The target is a Complex 1 LYR protein domain-containing protein from Yarrowia. The site considered here is a largely helical surface bearing basic, aromatic and aliphatic side chains.

Target sequence: MFFARHASTLKSNKSLEHFVQAAAARQLWRDICKAAYTTPPTTRNELITYARTEFDRRKNESDILKIRYYISTGTKEFQTIAKNMGISL

The binder is an antibody Fv, which starts as: VH: EVQLVESGGGLVQPGGSLRLSCAASGYTLSSSIINWVRQAPGKGLEWVGWIDTYDGKPTYAADFKRRFTFSLDTSKSTAYLQMNSLRAEDTAVYYCAKLLIILKSDADKNDVWGQGTLVTVSS VL: DIQMTQSPSSLSASVGDRVTITCSASQDVSIFLNWYQQKPGKAPKVLIYFAEDLGSGVPSRFSGSGSGTDFTLTISSLQPEDFATYYCQQLLSTPLTFGQGTKVEIK

Structure prediction before any mutation:
Amino acid sequence: MFFARHASTLKSNKSLEHFVQAAAARQLWRDICKAAYTTPPTTRNELITYARTEFDRRKNESDILKIRYYISTGTKEFQTIAKNMGISL
Amino acid sequence: EVQLVESGGGLVQPGGSLRLSCAASGYTLSSSIINWVRQAPGKGLEWVGWIDTYDGKPTYAADFKRRFTFSLDTSKSTAYLQMNSLRAEDTAVYYCAKLLIILKSDADKNDVWGQGTLVTVSS
Amino acid sequence: DIQMTQSPSSLSASVGDRVTITCSASQDVSIFLNWYQQKPGKAPKVLIYFAEDLGSGVPSRFSGSGSGTDFTLTISSLQPEDFATYYCQQLLSTPLTFGQGTKVEIK
Repeated sequence: MFFARHASTLKSNKSLEHFVQAAAARQLWRDICKAAYTTPPTTRNELITYARTEFDRRKNESDILKIRYYISTGTKEFQTIAKNMGISL
Repeated sequence: EVQLVESGGGLVQPGGSLRLSCAASGYTLSSSIINWVRQAPGKGLEWVGWIDTYDGKPTYAADFKRRFTFSLDTSKSTAYLQMNSLRAEDTAVYYCAKLLIILKSDADKNDVWGQGTLVTVSS
Repeated sequence: DIQMTQSPSSLSASVGDRVTITCSASQDVSIFLNWYQQKPGKAPKVLIYFAEDLGSGVPSRFSGSGSGTDFTLTISSLQPEDFATYYCQQLLSTPLTFGQGTKVEIK
């Protein structure tokens, strides 16, 4: 899942790969938060709010191929936003 | 090595004023946030506020907004806490601290706290 | 203001014990939570920043977890030097509120 809260949804009968992907989503969320924290407070809140909204839209996804796709595309989007804002990754 | 050193604490009567200093060494104050945190004897930590050293803008916790003023002297790498209208409940050890460790580079990976300076408000 | 509530307020433990301290935020603070250790007469020192990253020089027996409102500090095998008071602090929005502290005592 894309959400830190959704790490707990893995207690249903999900596969090992769902567990691995939930960890990747949690790490992506952490990376976004750390990058946002380097920006001024106003920008920081906007970035965190945007990211939270994107993770929330996908929080109930259980299809492993879609989850993998969302994490991959979310990572690329984050890298692009960070470059455009001059944030070092 | 970055260091912060508080000074200016002491005994003061209720209603009095005192100015605390927070001297920085080992870096310039140009791109950090200096926090003020206090701790009453036997009690927990309380955030007083911060000053953004980039633009000198202070932010205060509500209880201190009217009586405490933060300022900077960048030429001396020093932040100040001016305390006015002191009350007995202001008795505490006052710390200055660099609590935020994220910059665009990884240069600042630890918090930095001063040793604290004791302010006693007593008649 | 975001209230930070630590549990327990104090605990007694023996050297070698696993110790768990919790911190609850009244609002979602994302990952922006630090844990501090404070020994008597000393300034606090960061142990964990951003919920789970170890501060520099902090022994690996310390770990943090959580995101959102519920956070945990764990000491996997308590050592004599770990008897101290521990604080959480949220760093998302001002005022940057601390928890009330947890005193860890030898017994």

Binder residues carry the prefix H: (heavy chain) or L: (light chain), target residues carry none, and numbering is sequential along each chain. All structures and changes in binding are computed, not measured. Each variant is made from the current lead, initially the starting design, which cannot be placed reliably on the target.

The modeled complex suggests that H:Ile102Met + L:Phe32Tyr tightens binding relative to the start. A defined pose emerges, in which L:Tyr32 of CDR-L1 lies against Cys33, Tyr37 and Ile48 and hydrogen-bonds to the Cys33 backbone, presumably through the hydroxyl that phenylalanine lacks. H:Met102 of CDR-H3 only grazes Tyr37, although the two contributions cannot be separated. This variant becomes the current lead.

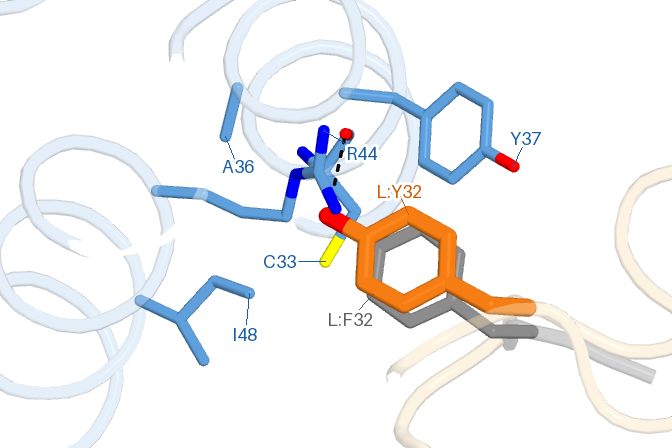
L:Phe32Tyr near Cys33, Tyr37 and Ile48, with the old side chain gray, the new one orange and target residues blue. In every panel, a dashed line is a polar contact in that particular model; the text counts only contacts that most of the models share.

The binder next receives L:Asp28Ser + L:Phe50Ile, and the predicted outcome is a steep decline in binding. In the lead, L:Asp28 of CDR-L1 forms a salt bridge with Arg52, while L:Phe50 of CDR-L2 rests on Lys34 and Tyr37 and hydrogen-bonds through its backbone to Arg30. Losing both charge and ring may explain why no reliable pose remains. Neither mutation is kept.

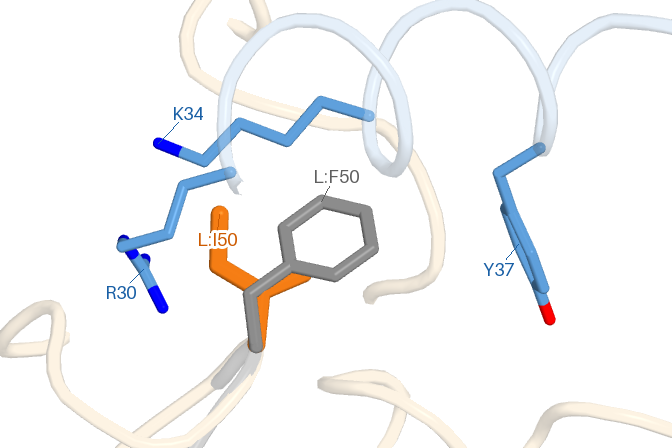
L:Phe50Ile laid onto the earlier pose, beside Arg30, Lys34 and Tyr37.

Per the model, L:Asp28Phe alone probably lowers affinity sharply. It exchanges the carboxylate paired with Arg52 for an uncharged ring, and the binder's placement becomes uncertain. In this background the ring apparently fails to compensate, and the lead stands.

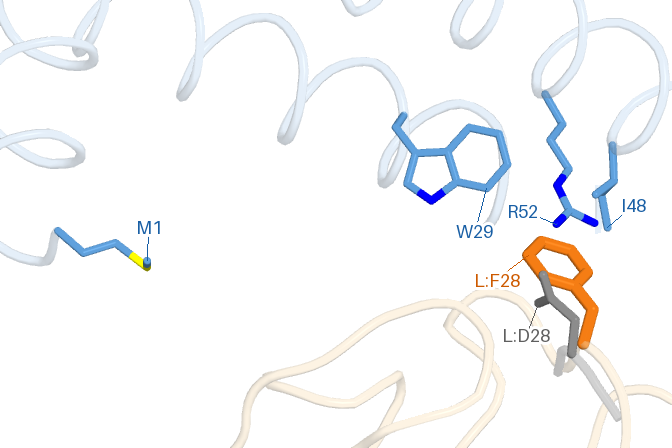
L:Asp28Phe with Trp29, Ile48 and Arg52.

The mutant L:Tyr32Met + L:Glu52Leu is predicted to be strongly affinity-reducing. L:Glu52 of CDR-L2 ordinarily forms salt bridges with Arg26 and Arg30, which leucine cannot do, and methionine lacks the ring and hydroxyl that L:Tyr32 presents to Cys33. Either loss could account for the unresolved pose, and the variant is discarded.

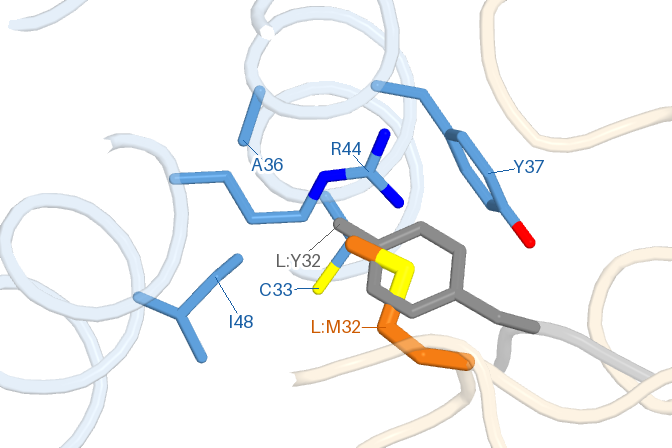
L:Tyr32Met with Cys33, Tyr37 and Ile48.

In the H:Leu103Ile + L:Asp53Phe variant, modeled binding is far weaker than in the current lead. H:Leu103 of CDR-H3 has no persistent target contact in the lead, whereas L:Asp53 of CDR-L2 pairs with Arg30 and Lys34. Removing that acid plausibly explains why the pose is lost, though an indirect heavy-chain effect is possible. The lead is unchanged.

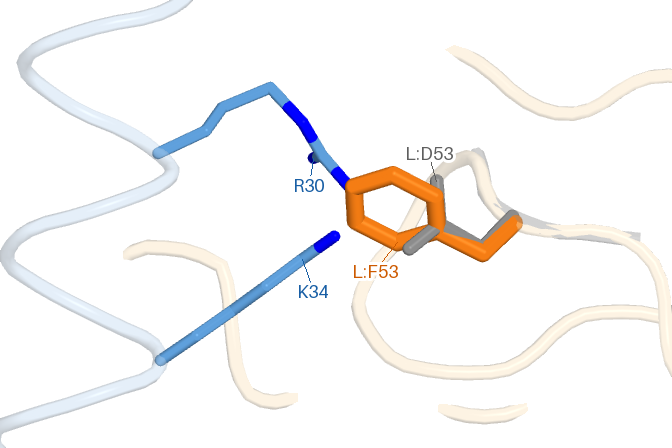
L:Asp53Phe laid onto the earlier pose, beside Arg30 and Lys34.

Modeling suggests that L:Ile31Asp + L:Tyr32Met greatly loosens binding. L:Ile31 of CDR-L1 normally sits against Arg30 and Cys33. Aspartate might seem suited to a neighboring arginine, but it offers less nonpolar surface and is costly to bury. With the tyrosine also gone, the absence of a dependable pose cannot be assigned to either mutation, and both are dropped.

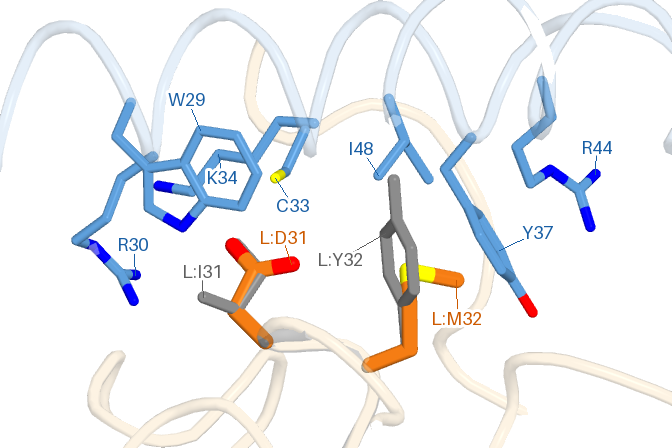
L:Ile31Asp + L:Tyr32Met laid onto the earlier pose, near Arg30, Cys33, Tyr37 and Ile48.

When L:Ile31Val + L:Leu92Ile is introduced, the computed outcome is a large decline in binding. Valine shortens the side chain that meets Arg30 and Cys33, while isoleucine adds branching beside the CDR-L3 backbone, where L:Leu92 hydrogen-bonds to Arg44. These conservative mutations leave no credible pose, which suggests a sensitivity to shape, and they are not retained.

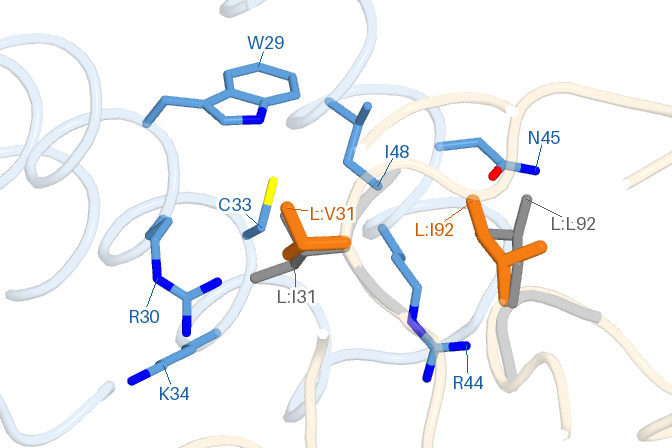
L:Ile31Val + L:Leu92Ile laid onto the earlier pose, near Arg30, Cys33 and Arg44.

According to the model, L:Tyr32Lys probably lowers affinity severely. The ring contacts with Cys33, Tyr37 and Ile48 and the hydrogen bond to Cys33 give way to an undefined pose. This single mutation isolates the position: a flexible cation seems a poor substitute for tyrosine on a nonpolar patch flanked by basic residues. The tyrosine stays.

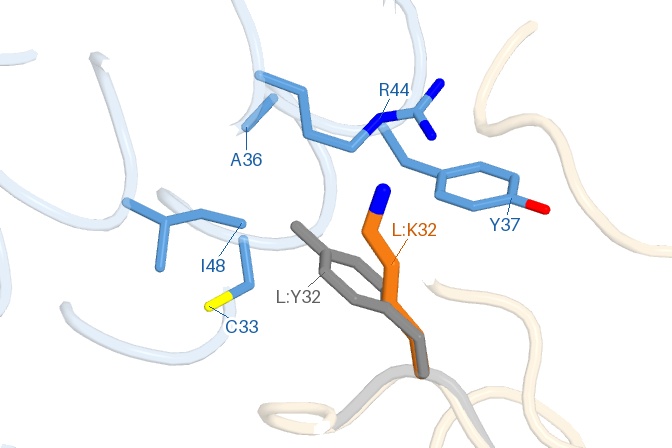
L:Tyr32Lys laid onto the earlier pose, beside Cys33, Tyr37 and Ile48.

The prediction classes L:Phe50Met + L:Leu91Phe as strongly affinity-reducing. Methionine replaces the flat ring lying against Lys34 and Tyr37, and phenylalanine adds bulk in CDR-L3, where the L:Leu91 backbone hydrogen-bonds to Tyr37. Lost packing or new crowding could explain why the binder can no longer be placed. The pair is set aside.

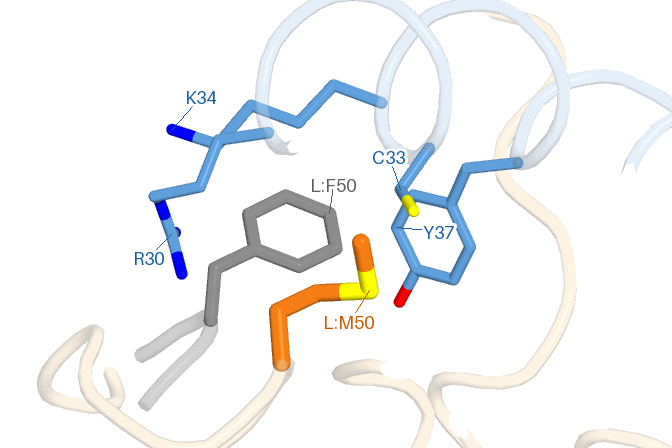
L:Phe50Met with Arg30, Lys34 and Tyr37.

In the H:Ile101Val + L:Asp28Phe variant, predicted binding is stronger than in the current lead. L:Phe28 trades the Arg52 salt bridge for packing against Trp29, Ile48 and Arg52, and framework residue L:Ser67 gains a hydrogen bond to Trp29. In CDR-H3, H:Val101 meets Tyr37, whereas isoleucine makes no lasting contact. Because L:Asp28Phe alone fares badly on the same lead, the valine appears to make the ring acceptable, perhaps by adjusting how the binder sits. Both mutations are carried forward.

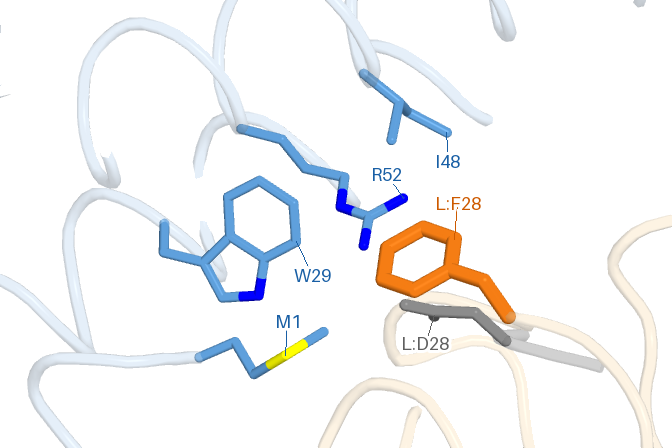
L:Asp28Phe with Trp29, Ile48 and Arg52.

The modeled complex indicates that H:Tyr54Asp + L:Leu91Ile tightens binding. L:Ile91 keeps the backbone hydrogen bond to Tyr37 and now also packs against that residue. Neither H:Tyr54 nor H:Asp54, in CDR-H2, contacts the target consistently, although added negative charge might suit this basic site at a distance. The gain belongs to the pair, and this variant becomes the current lead.

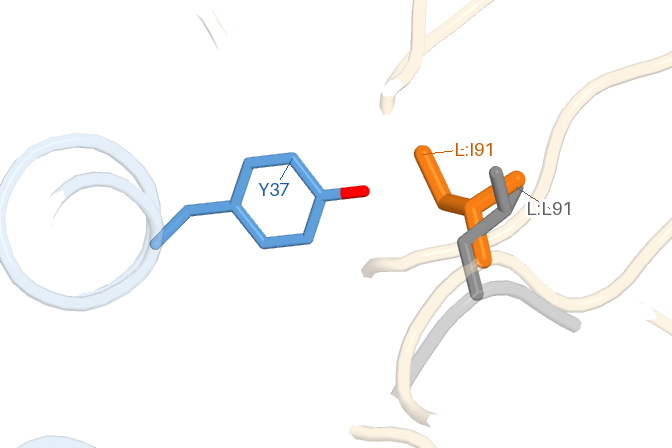
L:Leu91Ile beside Tyr37.

A single mutation, H:Ile33Leu, is made, and the expected outcome is a decline in binding. This CDR-H1 position has no stable contact with the target before or after, so the contacts do not explain the result. Isoleucine is retained.

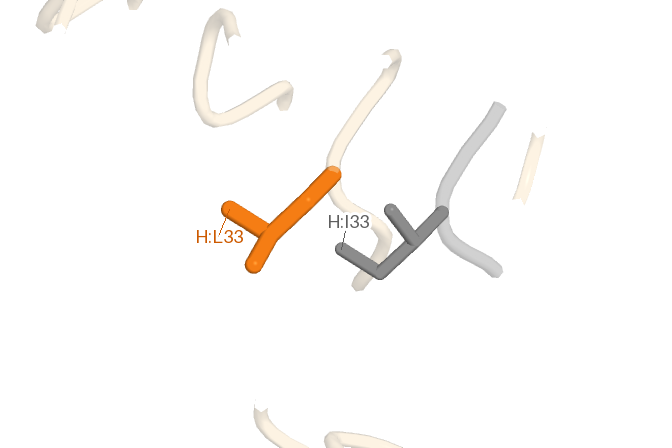
H:Ile33Leu, with no target residue close enough to be drawn.

Per the model, L:Asp53Thr + L:Leu92Ala probably lowers affinity greatly. Threonine is polar but cannot reproduce the salt bridges of L:Asp53 with Arg30 and Lys34, while alanine truncates a leucine that by now only brushes Arg44. The pose becomes unreliable, consistent with a need for the acid, though that mutation is again not isolated. The lead stands.

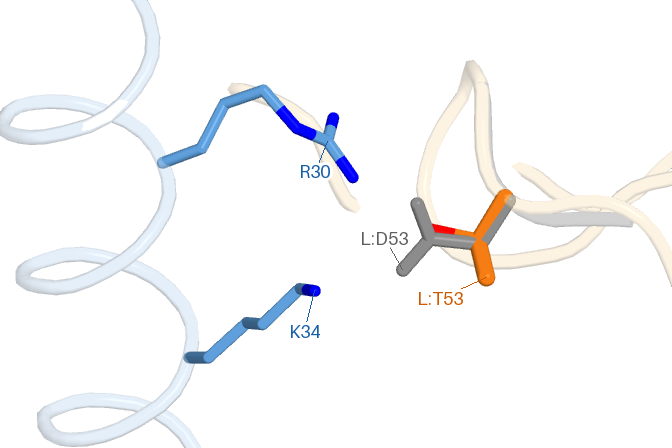
L:Asp53Thr laid onto the earlier pose, beside Arg30 and Lys34.

The mutant H:Val101Leu + L:Ile91Leu is predicted to be roughly affinity-neutral. H:Leu101 packs against Tyr37, which valine only skims in the current lead, while L:Leu91 keeps the backbone hydrogen bond to Tyr37 but gives up the packing. The gain and loss may offset each other, and the variant is not adopted.

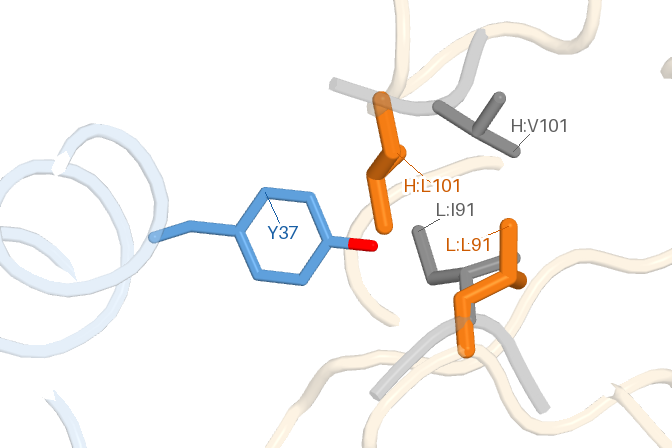
H:Val101Leu + L:Ile91Leu around Tyr37.

In the H:Met102Phe + L:Ile31Val variant, computed binding is far weaker than in the current lead. The pose shifts, and the backbone hydrogen bond from H:Met102 to Tyr37 gives way to glancing contacts with Tyr37 and Arg44. L:Val31 scarcely reaches Trp29, Arg30 and Cys33, where isoleucine packs against the latter two, and L:Phe28 parts from Ile48. Added bulk in one loop and reduced bulk in another may unseat the binder. Both mutations are rejected.

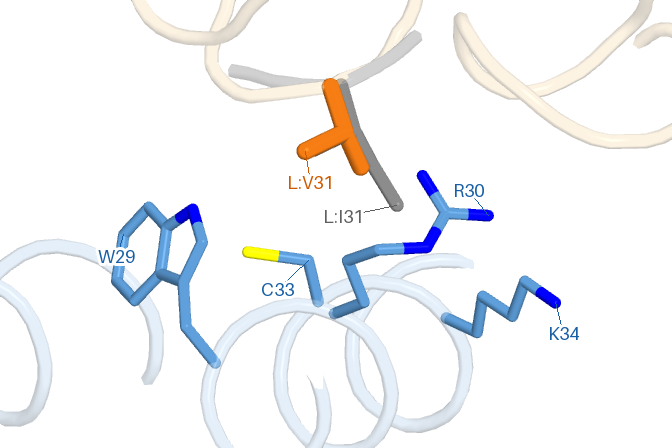
L:Ile31Val with Trp29, Arg30 and Cys33.

With L:Glu52Asp + L:Leu92Val, the predicted outcome is a large decline in binding. Aspartate keeps the charge but may be too short to bridge Arg26 and Arg30 as glutamate does. Valine replaces a leucine with only marginal contact to Arg44, though it could alter the loop's shape. No trustworthy pose remains, and the lead is kept.

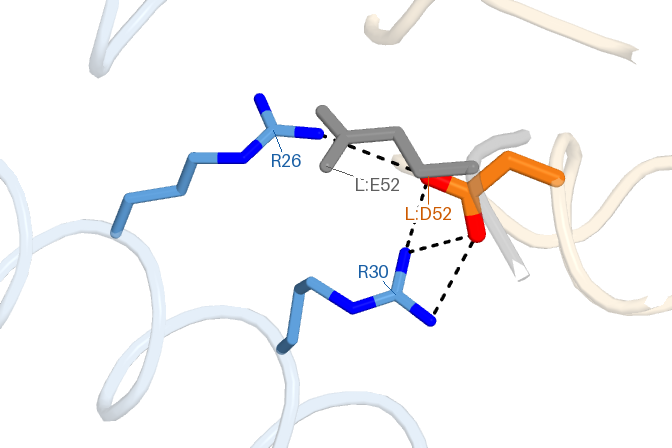
L:Glu52Asp with Arg26 and Arg30.

According to the model, L:Ser30Ala probably boosts affinity. Serine at this CDR-L1 position makes only faint contact with Trp29, Cys33 and Ile48, whereas alanine settles against Trp29. Removing a hydroxyl from these largely nonpolar surroundings seems to outweigh the accompanying loss of packing between L:Phe28 and Ile48. The mutation is kept.

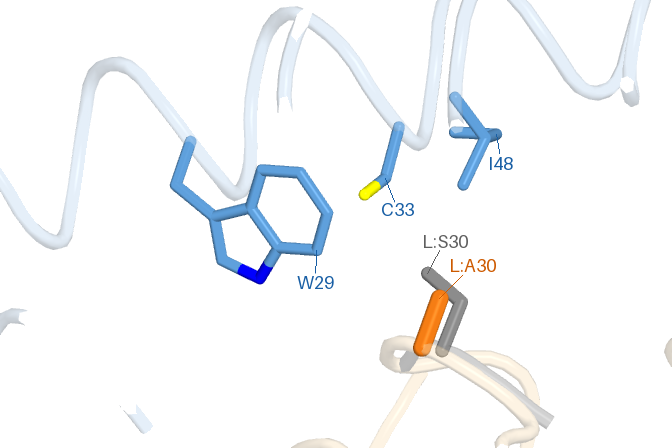
L:Ser30Ala with Trp29, Cys33 and Ile48.

The best design overall therefore carries H:Tyr54Asp + H:Ile101Val + H:Ile102Met + L:Asp28Phe + L:Ser30Ala + L:Phe32Tyr + L:Leu91Ile. It has a confidently modeled interface and is predicted to bind far better than the start.

Final sequence: VH: EVQLVESGGGLVQPGGSLRLSCAASGYTLSSSIINWVRQAPGKGLEWVGWIDTDDGKPTYAADFKRRFTFSLDTSKSTAYLQMNSLRAEDTAVYYCAKLLVMLKSDADKNDVWGQGTLVTVSS VL: DIQMTQSPSSLSASVGDRVTITCSASQFVAIYLNWYQQKPGKAPKVLIYFAEDLGSGVPSRFSGSGSGTDFTLTISSLQPEDFATYYCQQILSTPLTFGQGTKVEIK

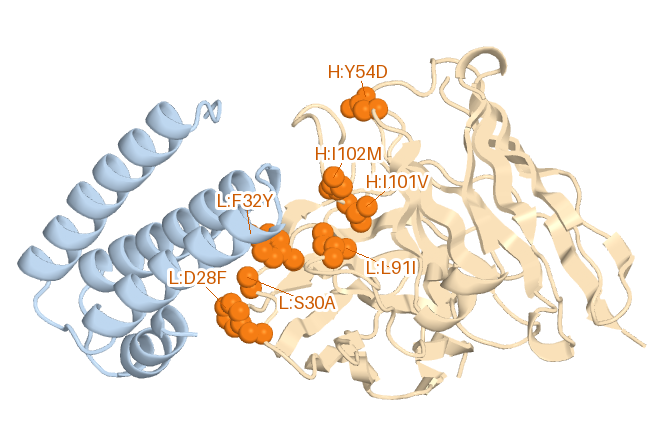
The whole final complex, with the target pale blue, the binder pale orange and side chains that differ from the start as orange spheres.

The predictions favor an interface carried by the light chain, combining nonpolar packing with well-placed acids. In CDR-L1, L:Tyr32 supplies a ring for Cys33, Tyr37 and Ile48 and a hydrogen bond to the target backbone, while L:Ile31 fits against Arg30 and Cys33. Trp29 is met by the small L:Ala30, the hydrogen-bonding L:Ser67 and the aromatic L:Phe28, which helps when introduced with H:Ile101Val but not alone. In CDR-L2, L:Glu52 and L:Asp53 complement the cluster of Arg26, Arg30 and Lys34, and the L:Phe50 ring covers Lys34 and Tyr37. Tyr37 also accepts aliphatic packing, from L:Ile91 or, apparently, H:Leu101.

The predictions disfavor replacing the rings of L:Tyr32 and L:Phe50, neutralizing either CDR-L2 acid, shortening L:Glu52 or L:Ile31, and altering L:Leu92 or H:Ile33. Of these warnings, only those for L:Tyr32 and H:Ile33 rest on single mutations. The others come from pairs and are correspondingly less certain.